# Editing a minibinder against a bacterial hemerythrin-like protein

The starting design was a 76-residue minibinder that laid its second helix across a helical face of its target, a bacterial hemerythrin-like domain-containing protein. Nothing was tested at the bench: the structures and all effects on binding are a model's predictions.

Target: MENPAPLVWNDSLITGVAEIDEQHHILVHILNEAGEKLSRGANLDDYEAITHELLSYALYHFETEEALMQEYGYAQDEAPDAHRHEAEHRSFTQQVLAVREQLKAGILTPPDSLMAFLNDWLLRHIMLTDKRLAAFILARRCKAPGSS

Starting binder: NNRLIIILILLLMFLAAAEFQSFKESYKEKKEEREENGEEGEEDDEDEEEYEQAVYAYDRFYNRAQRALVKLLLLQ

Co-folded model of the target and the binder:
Amino acid sequence: MENPAPLVWNDSLITGVAEIDEQHHILVHILNEAGEKLSRGANLDDYEAITHELLSYALYHFETEEALMQEYGYAQDEAPDAHRHEAEHRSFTQQVLAVREQLKAGILTPPDSLMAFLNDWLLRHIMLTDKRLAAFILARRCKAPGSS
Amino acid sequence: NNRLIIILILLLMFLAAAEFQSFKESYKEKKEEREENGEEGEEDDEDEEEYEQAVYAYDRFYNRAQRALVKLLLLQ
């Protein structure tokens, strides 16, 4: 019955890179919708639909960030941070896939455990990892308009 | 078909992981041998750079393979 409280969108989540911020806001909505559905009692079909939508959009979002990393040379200039960032994307993907494998076996991850993991992961990833990439991008964007 | 492609991607990932693990073990043995013999210097720097390049190449391969695999699984 008891899921974690929904994520609250607020200014502290804003990175300053519009593409990233728009997609983060959509991810918050996807997670909050998932939490509501699970709190009302979810069956296997609900879990499948929730994790399918989440993983589809998360992969799109990860590709956006990784394309920005390539565009601005993040792996060249900040190699350890770039590798850690991609590793976080891989790990999240693997963990959601593991939930989906359990669903195929008829095993439902407890709703409060699933939502705690998803909410905590997104908040930490934004606050600790995406903001580093965003700061790097913003520094390069400031430089580009005046230098050409 | 998608099922065959999924199996092939999984096999390729397994083989790449085994090869990379073997490479890591070989690098570790080589480094331990140099430390035992007191041989340090330019060869250590070159070996470390080669190792870092191999780690990066493997990580990039793994990322691309995982992404392709997941997209195929989501089409099911």
């Amino acid at each position: 019955m008891e899921n974690p409280a929904p994520l609250v969108w607020n200014d502290s989540l804003i990175t300053g890179v519009a593409e990233i911020d728009e997609q983060h806001h959509i991810l918050v909505h996807i997670l909050n919708e998932a939490g509501e559905k699970l709190s009302r009692g979810a069956n296997l079909d609900d879990y499948e639909a929730i994790t399918h939508e989440l993983l589809s959009y998360a992969l799109y979002h990860f590709e956006t960030e990784e394309a920005l990393m390539q565009e601005y040379g993040y792996a060249q200039d900040e190699a350890p941070d770039a590798h850690r960032h991609e590793a976080e994307h891989r790990s999240f993907t693997q963990q959601v896939l593991a939930v989906r494998e359990q669903l195929k076996a008829g095993i439902l991850t407890p709703p409060d455990s699933l939502m705690a993991f998803l909410n905590d992961w997104l908040l930490r990833h934004i606050m600790l990892t995406d903001k580093r990439l965003a700061a790097f991008i913003l520094a390069r964007r400031c430089k580009a308009p005046g230098s050409s | 078909n998608n099922r065959l492609i999924i199996i092939l991607i999984l096999l390729l990932m397994f083989l790449a992981a085994a090869e990379f693990q073997s490479f890591k073990e070989s690098y570790k043995e080589k480094k331990e041998e140099r430390e035992e013999n007191g041989e340090e210097g330019e060869e250590d720097d070159e070996d470390e750079e080669e190792y870092e390049q191999a780690v990066y190449a493997y990580d990039r391969f793994y990322n691309r393979a995982q992404r392709a695999l997941v997209k195929l699984l989501l089409l099911q």

At one end of the interface, binder Y56 rested on target H83. In the middle, binder Y62, N63 and Q66 gathered around target R90, while binder R67 and K71 formed salt bridges with target E66 and E63, respectively. At the other end, binder V70 and L74 covered a largely nonpolar patch formed by target H52, L55, L59, T93 and L97.

## 1. R64K/K71R

With R64K/K71R, the modelled interaction was about as strong as before, and the starting design remained the current lead. Both edits conserved positive charge. Binder position 64 had no steady partner either way, while R71 kept the salt bridge to target E63 and added packing on target L59. Binder Q66, meanwhile, stopped packing on target R90.

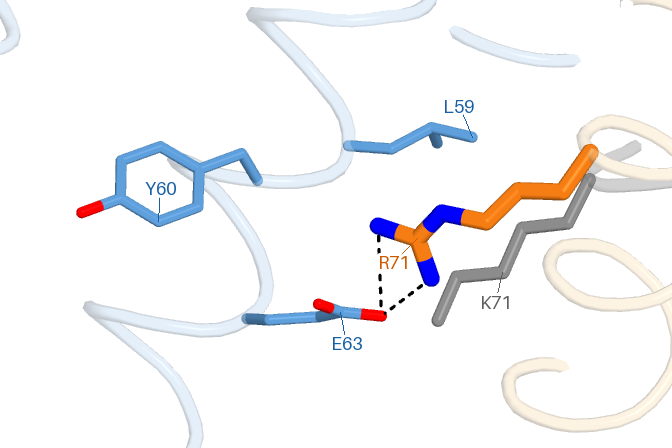
K71R beside target L59, Y60 and E63, with the old side chain gray, the new one orange and target residues blue. Throughout, dashed lines are the polar contacts of just the one model drawn; the text goes by what most predictions agree on, which may be fewer bonds.

## 2. D59N/Q66E/V70N

D59N/Q66E/V70N underperformed badly in silico and was dropped. The model could not place it with confidence. Binder V70 had sat among three target leucines, a poor setting for a polar asparagine, though the other two edits may also have contributed.

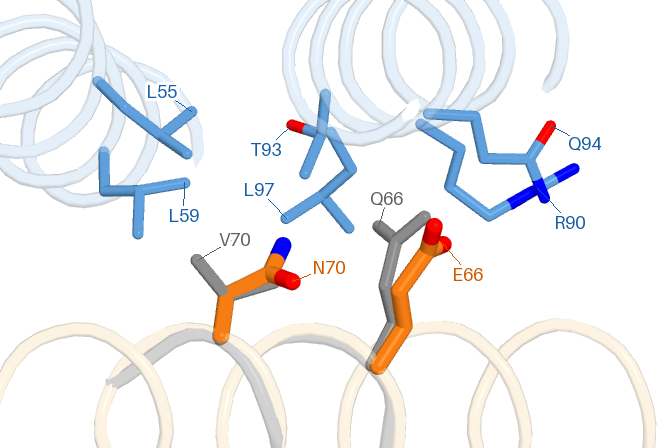
V70N and Q66E overlaid on the earlier pose, near target L55, L59, R90, T93 and L97.

## 3. Q66H/K71R/L73H

Q66H/K71R/L73H made the modelled interaction far weaker and was discarded. No reliable pose emerged. Since K71R had been tolerated in variant 1, suspicion falls on the histidines, one of which replaced the glutamine that hydrogen-bonded to the backbone of target R90.

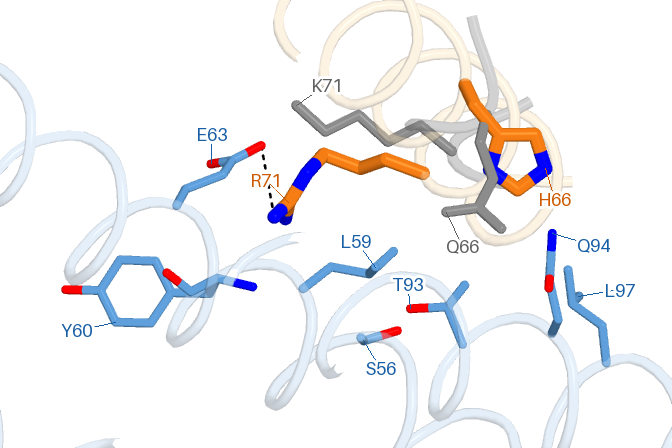
Q66H and K71R near target L59, E63, T93 and L97.

## 4. Q66L/K71R

Q66L/K71R outperformed the starting design in silico and became the current lead. Binder L66 gave up the backbone hydrogen bond but still packed on target T93. Binder R71 again combined target E63 and L59, and binder R60 gained a salt bridge to target E86. Given the neutral result of variant 1, leucine is the likelier contributor, perhaps because it suits the edge of the nonpolar patch.

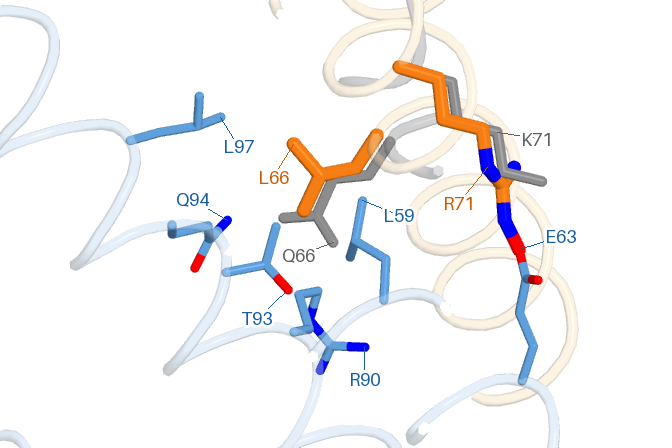
Q66L and K71R near target L59, E63, R90 and T93.

## 5. Y62F/L66F/V70I

The modelled interaction got weaker with Y62F/L66F/V70I, so the current lead stood. Binder Y62 had packed on target R90 and hydrogen-bonded to target Q94; phenylalanine, lacking the hydroxyl, kept neither contact. Binder F66 only grazed target T93 and L97, and I70 lost valine's contact with target L55. Binder D59 also ended up near the like charge of target E86.

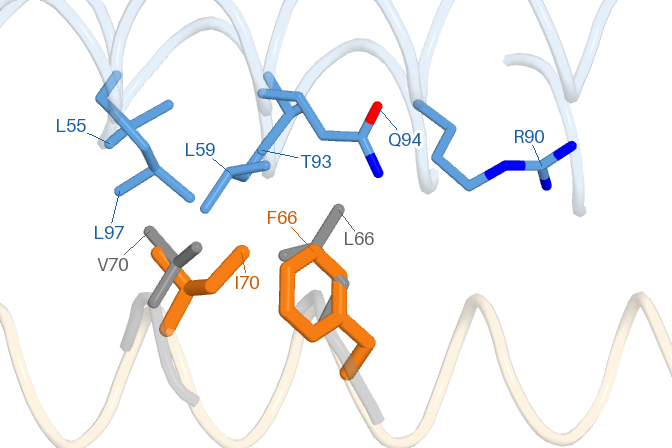
V70I and L66F near target L55, L59, T93 and L97.

## 6. R71Y/L73K

R71Y/L73K underperformed by a wide margin in silico and was set aside. Its placement was uncertain. Tyrosine cannot reproduce arginine's salt bridge to target E63, and lysine put a charge where binder L73 had brushed target L97. Either could have been costly.

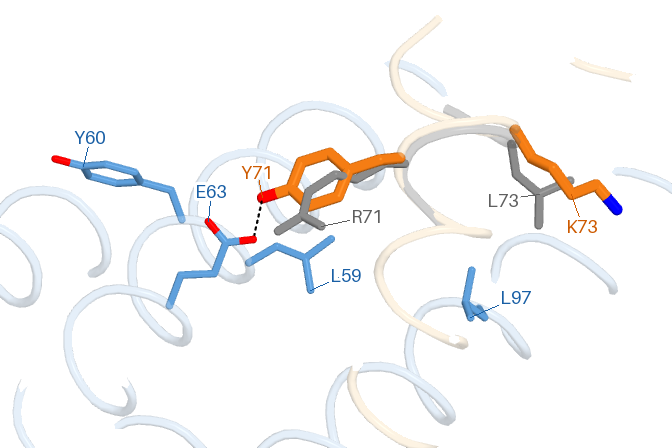
R71Y and L73K near target L59, E63 and L97.

## 7. E52Y/R60V

E52Y/R60V strengthened the modelled interaction, giving a new current lead. Binder E52 had lacked a steady partner, whereas tyrosine packed on target A79 and P80, small nonpolar residues that suit an aromatic ring. Valine gave up binder R60's salt bridge to target E86.

Nearby contacts shifted too. Binder V55 took over target H83 from binder Y56, which moved to target A75, and binder D59 settled against target E86. The broader packing plausibly outweighed the lost charge pair.

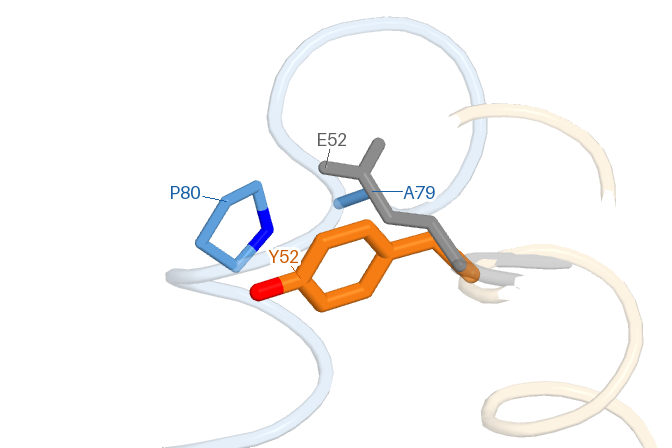
E52Y near target A79 and P80, with the old binder overlaid on the new pose.

## 8. D59L/R67M

After D59L/R67M, the modelled interaction was much weaker, and neither edit was kept. There was no trustworthy pose to inspect. Binder D59 had hydrogen-bonded to target H83 and paired with target R90, while binder R67 had bridged target E63 and E66. Nonpolar replacements can make none of those bonds.

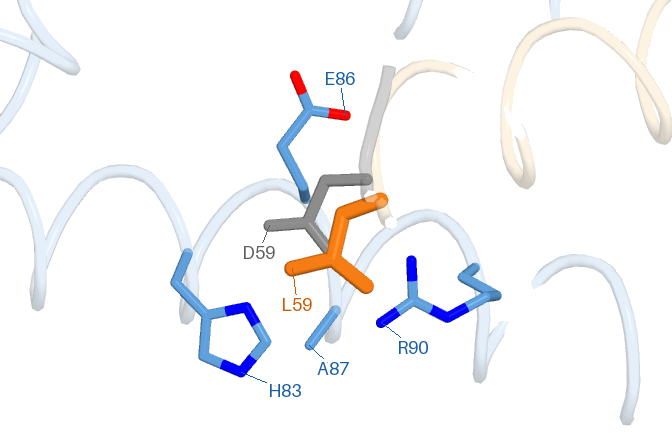
D59L overlaid on the earlier pose, near target H83, E86 and R90.

## 9. V55L/L66Y

V55L/L66Y heavily underperformed the current lead in silico and went no further. Binder L55 still packed on target H83, while binder Y66 kept target T93 but traded R90 for Q94. Both side chains grew, so crowding is possible, but the contacts do not explain so large a drop.

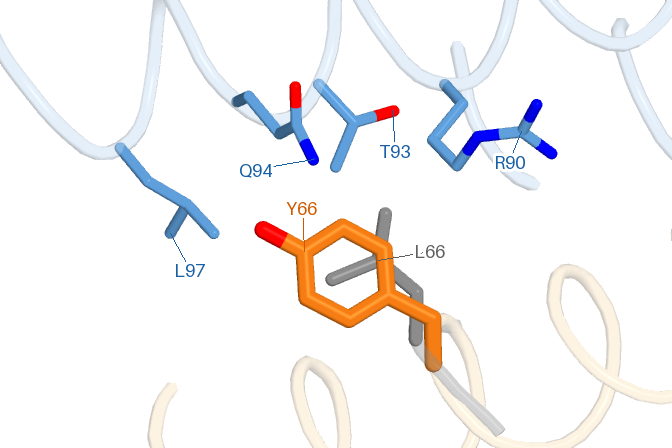
L66Y near target R90, T93, Q94 and L97.

## 10. Y62R/R71G

Y62R/R71G weakened the modelled interaction sharply and was abandoned. The model found no convincing placement. Arginine brought a positive charge to where binder Y62 had packed on the positive target R90. Glycine removed the side chain that reached target L59 and E63, and it also tends to destabilize helices.

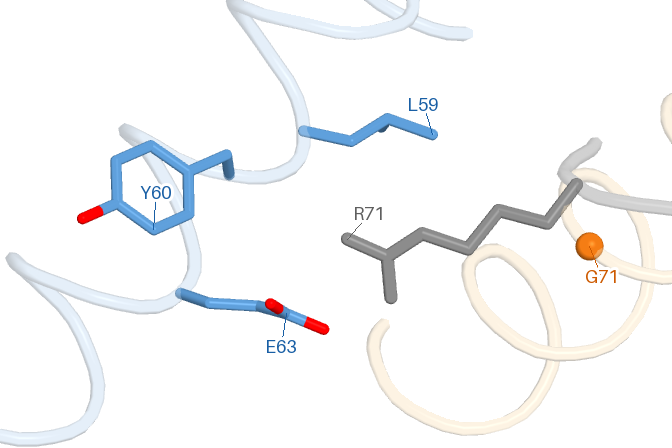
R71G overlaid on the earlier pose, near target L59, Y60 and E63.

## 11. K30R/E49H/V55A

K30R/E49H/V55A outperformed the current lead in silico and replaced it. Binder position 30, on the first helix, still had no steady contact, and H49 merely skimmed target Q76. Binder A55 kept valine's packing on target H83.

Around it, binder Y52 reached target H83, Y56 reached target A82, and Q53 hydrogen-bonded to the backbone of target A75. The smaller alanine may have let the helix settle closer, though it was not tested alone.

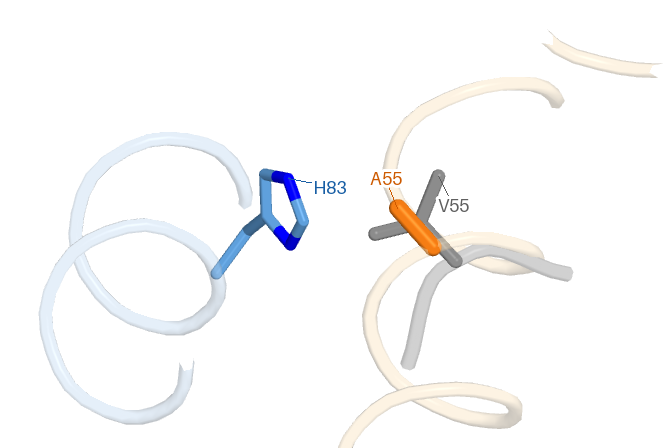
V55A beside target H83.

## 12. D59Q/L73A/L74I

The modelled interaction became far weaker with D59Q/L73A/L74I, leaving the current lead in place. The pose was too uncertain to read. Glutamine lacks the charge with which binder D59 paired with target R90. Alanine shortened a side chain near target L97, and isoleucine reshaped one that had fitted against target H52, L55 and R100.

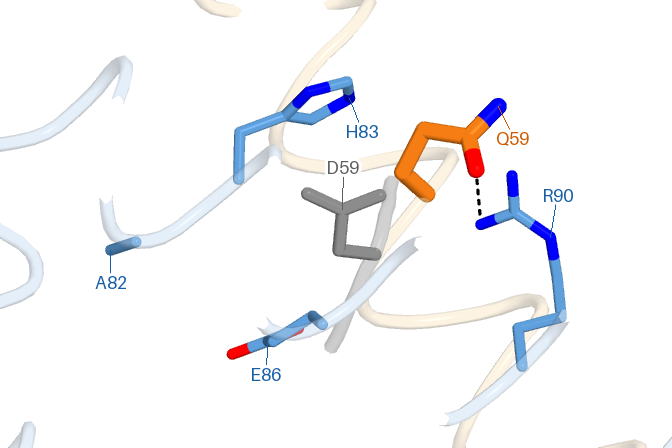
D59Q near target A82, H83, E86 and R90.

## 13. R64S/L74E

In silico, R64S/L74E underperformed severely, and it was not retained. It could not be positioned reliably. Binder R64 had hardly touched target Q70, whereas L74 had packed on three target residues. A carboxylate against target L55 therefore seems the likelier problem, even with target R100 nearby.

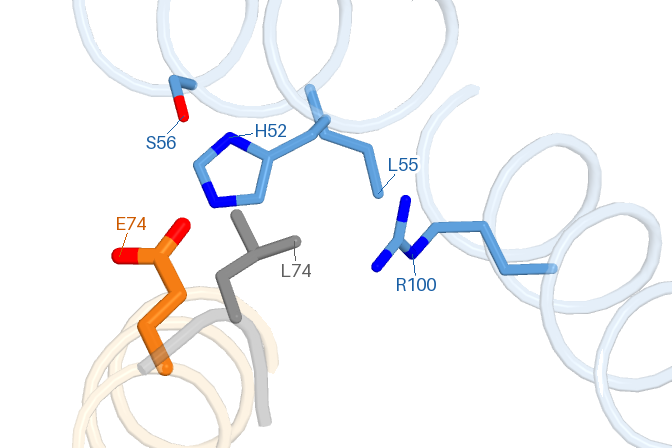
L74E overlaid on the earlier pose, near target H52, L55 and R100.

## 14. D59S/R64L

D59S/R64L left the modelled interaction much weaker and was passed over. Binder S59 kept the hydrogen bond to target H83 and the packing on target E86, but lost the salt bridge to target R90. Binder L64 found no steady partner. Further along, binder R67 lost its salt bridge to target E63, and L74 let go of target R100. The result suggests that aspartate's charge matters, although position 59 was never edited alone.

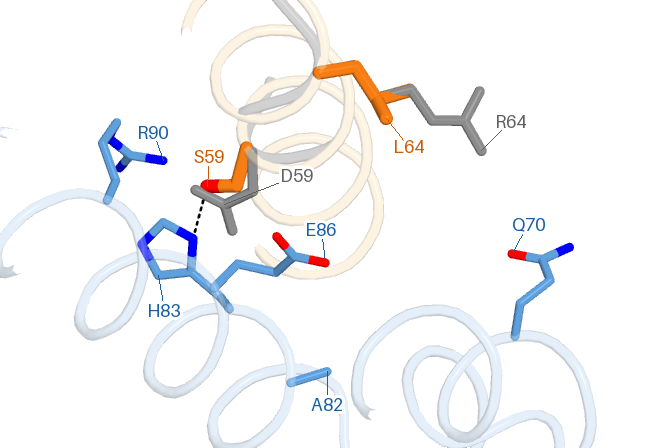
D59S and R64L near target Q70, H83, E86 and R90.

## 15. F20L/Y52M

F20L/Y52M underperformed in silico, and the current lead held. Binder position 20 had no steady contact before or after. Methionine reached only target A79, where binder Y52 had also covered P80 and H83, and binder A55 and D59 stopped packing on target H83. A flexible chain probably covers this surface less well than a broad ring.

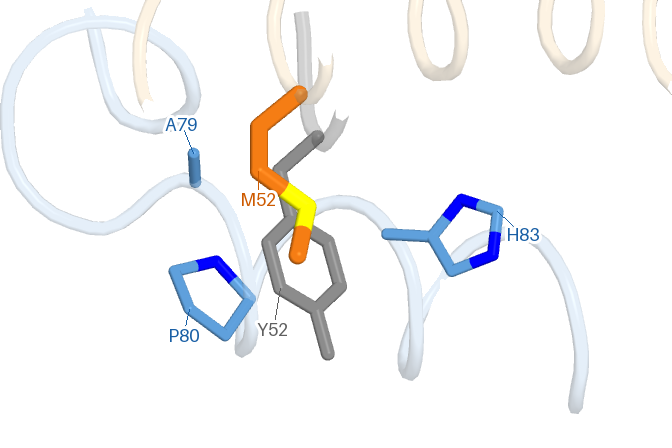
Y52M near target A79, P80 and H83.

## 16. L10R/Q53V/Y58W

With L10R/Q53V/Y58W, the modelled interaction got stronger, and all three edits were kept. On the first helix, binder R10 formed a salt bridge to target E101 where leucine had had no steady partner. The larger ring of binder W58 packed on target R90, which tyrosine had only grazed. Binder V53 lost the hydrogen bond to target A75's backbone.

Binder V60 and R64 also engaged target E66, and binder L73 packed on target L97. The gain may reflect several of these additions.

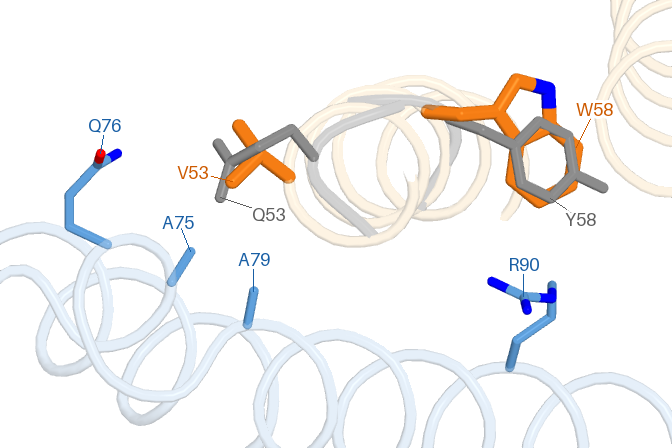
Q53V and Y58W near target A75, Q76, A79 and R90.

## The final design

Variant 16 was the best overall, with a confidently modelled interface, and it far outperformed the starting design in silico. It carried L10R/K30R/E49H/E52Y/Q53V/V55A/Y58W/R60V/Q66L/K71R.

Final binder: NNRLIIILIRLLMFLAAAEFQSFKESYKERKEEREENGEEGEEDDEDEHEYYVAAYAWDVFYNRALRALVRLLLLQ

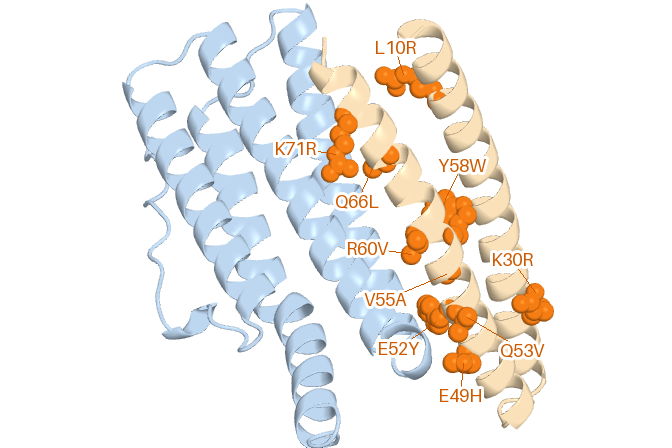
The final complex, with the target pale blue, the binder pale orange and side chains that differ from the start as orange spheres.

## What this target wants

Around target A79, P80 and H83, the predictions favor tyrosine at binder position 52 and a small residue at 55, alongside binder Y56. At target R90, they favor binder D59 for charge pairing, N63 for hydrogen bonds, and W58 and Y62 for aromatic packing.

The target's acidic residues suit arginines: binder R64, R67 and R71 for target E63 and E66, and binder R10 for target E101. The patch around target L55, L59, T93 and L97 suits aliphatic side chains, namely binder L66, V70, L73 and L74.

The predictions argue against replacing binder D59, removing the positive charge at 67 or 71, placing rings at 66, or putting polar side chains at 70, 73 or 74. Because every variant combined edits, these preferences are inferences from the overall pattern.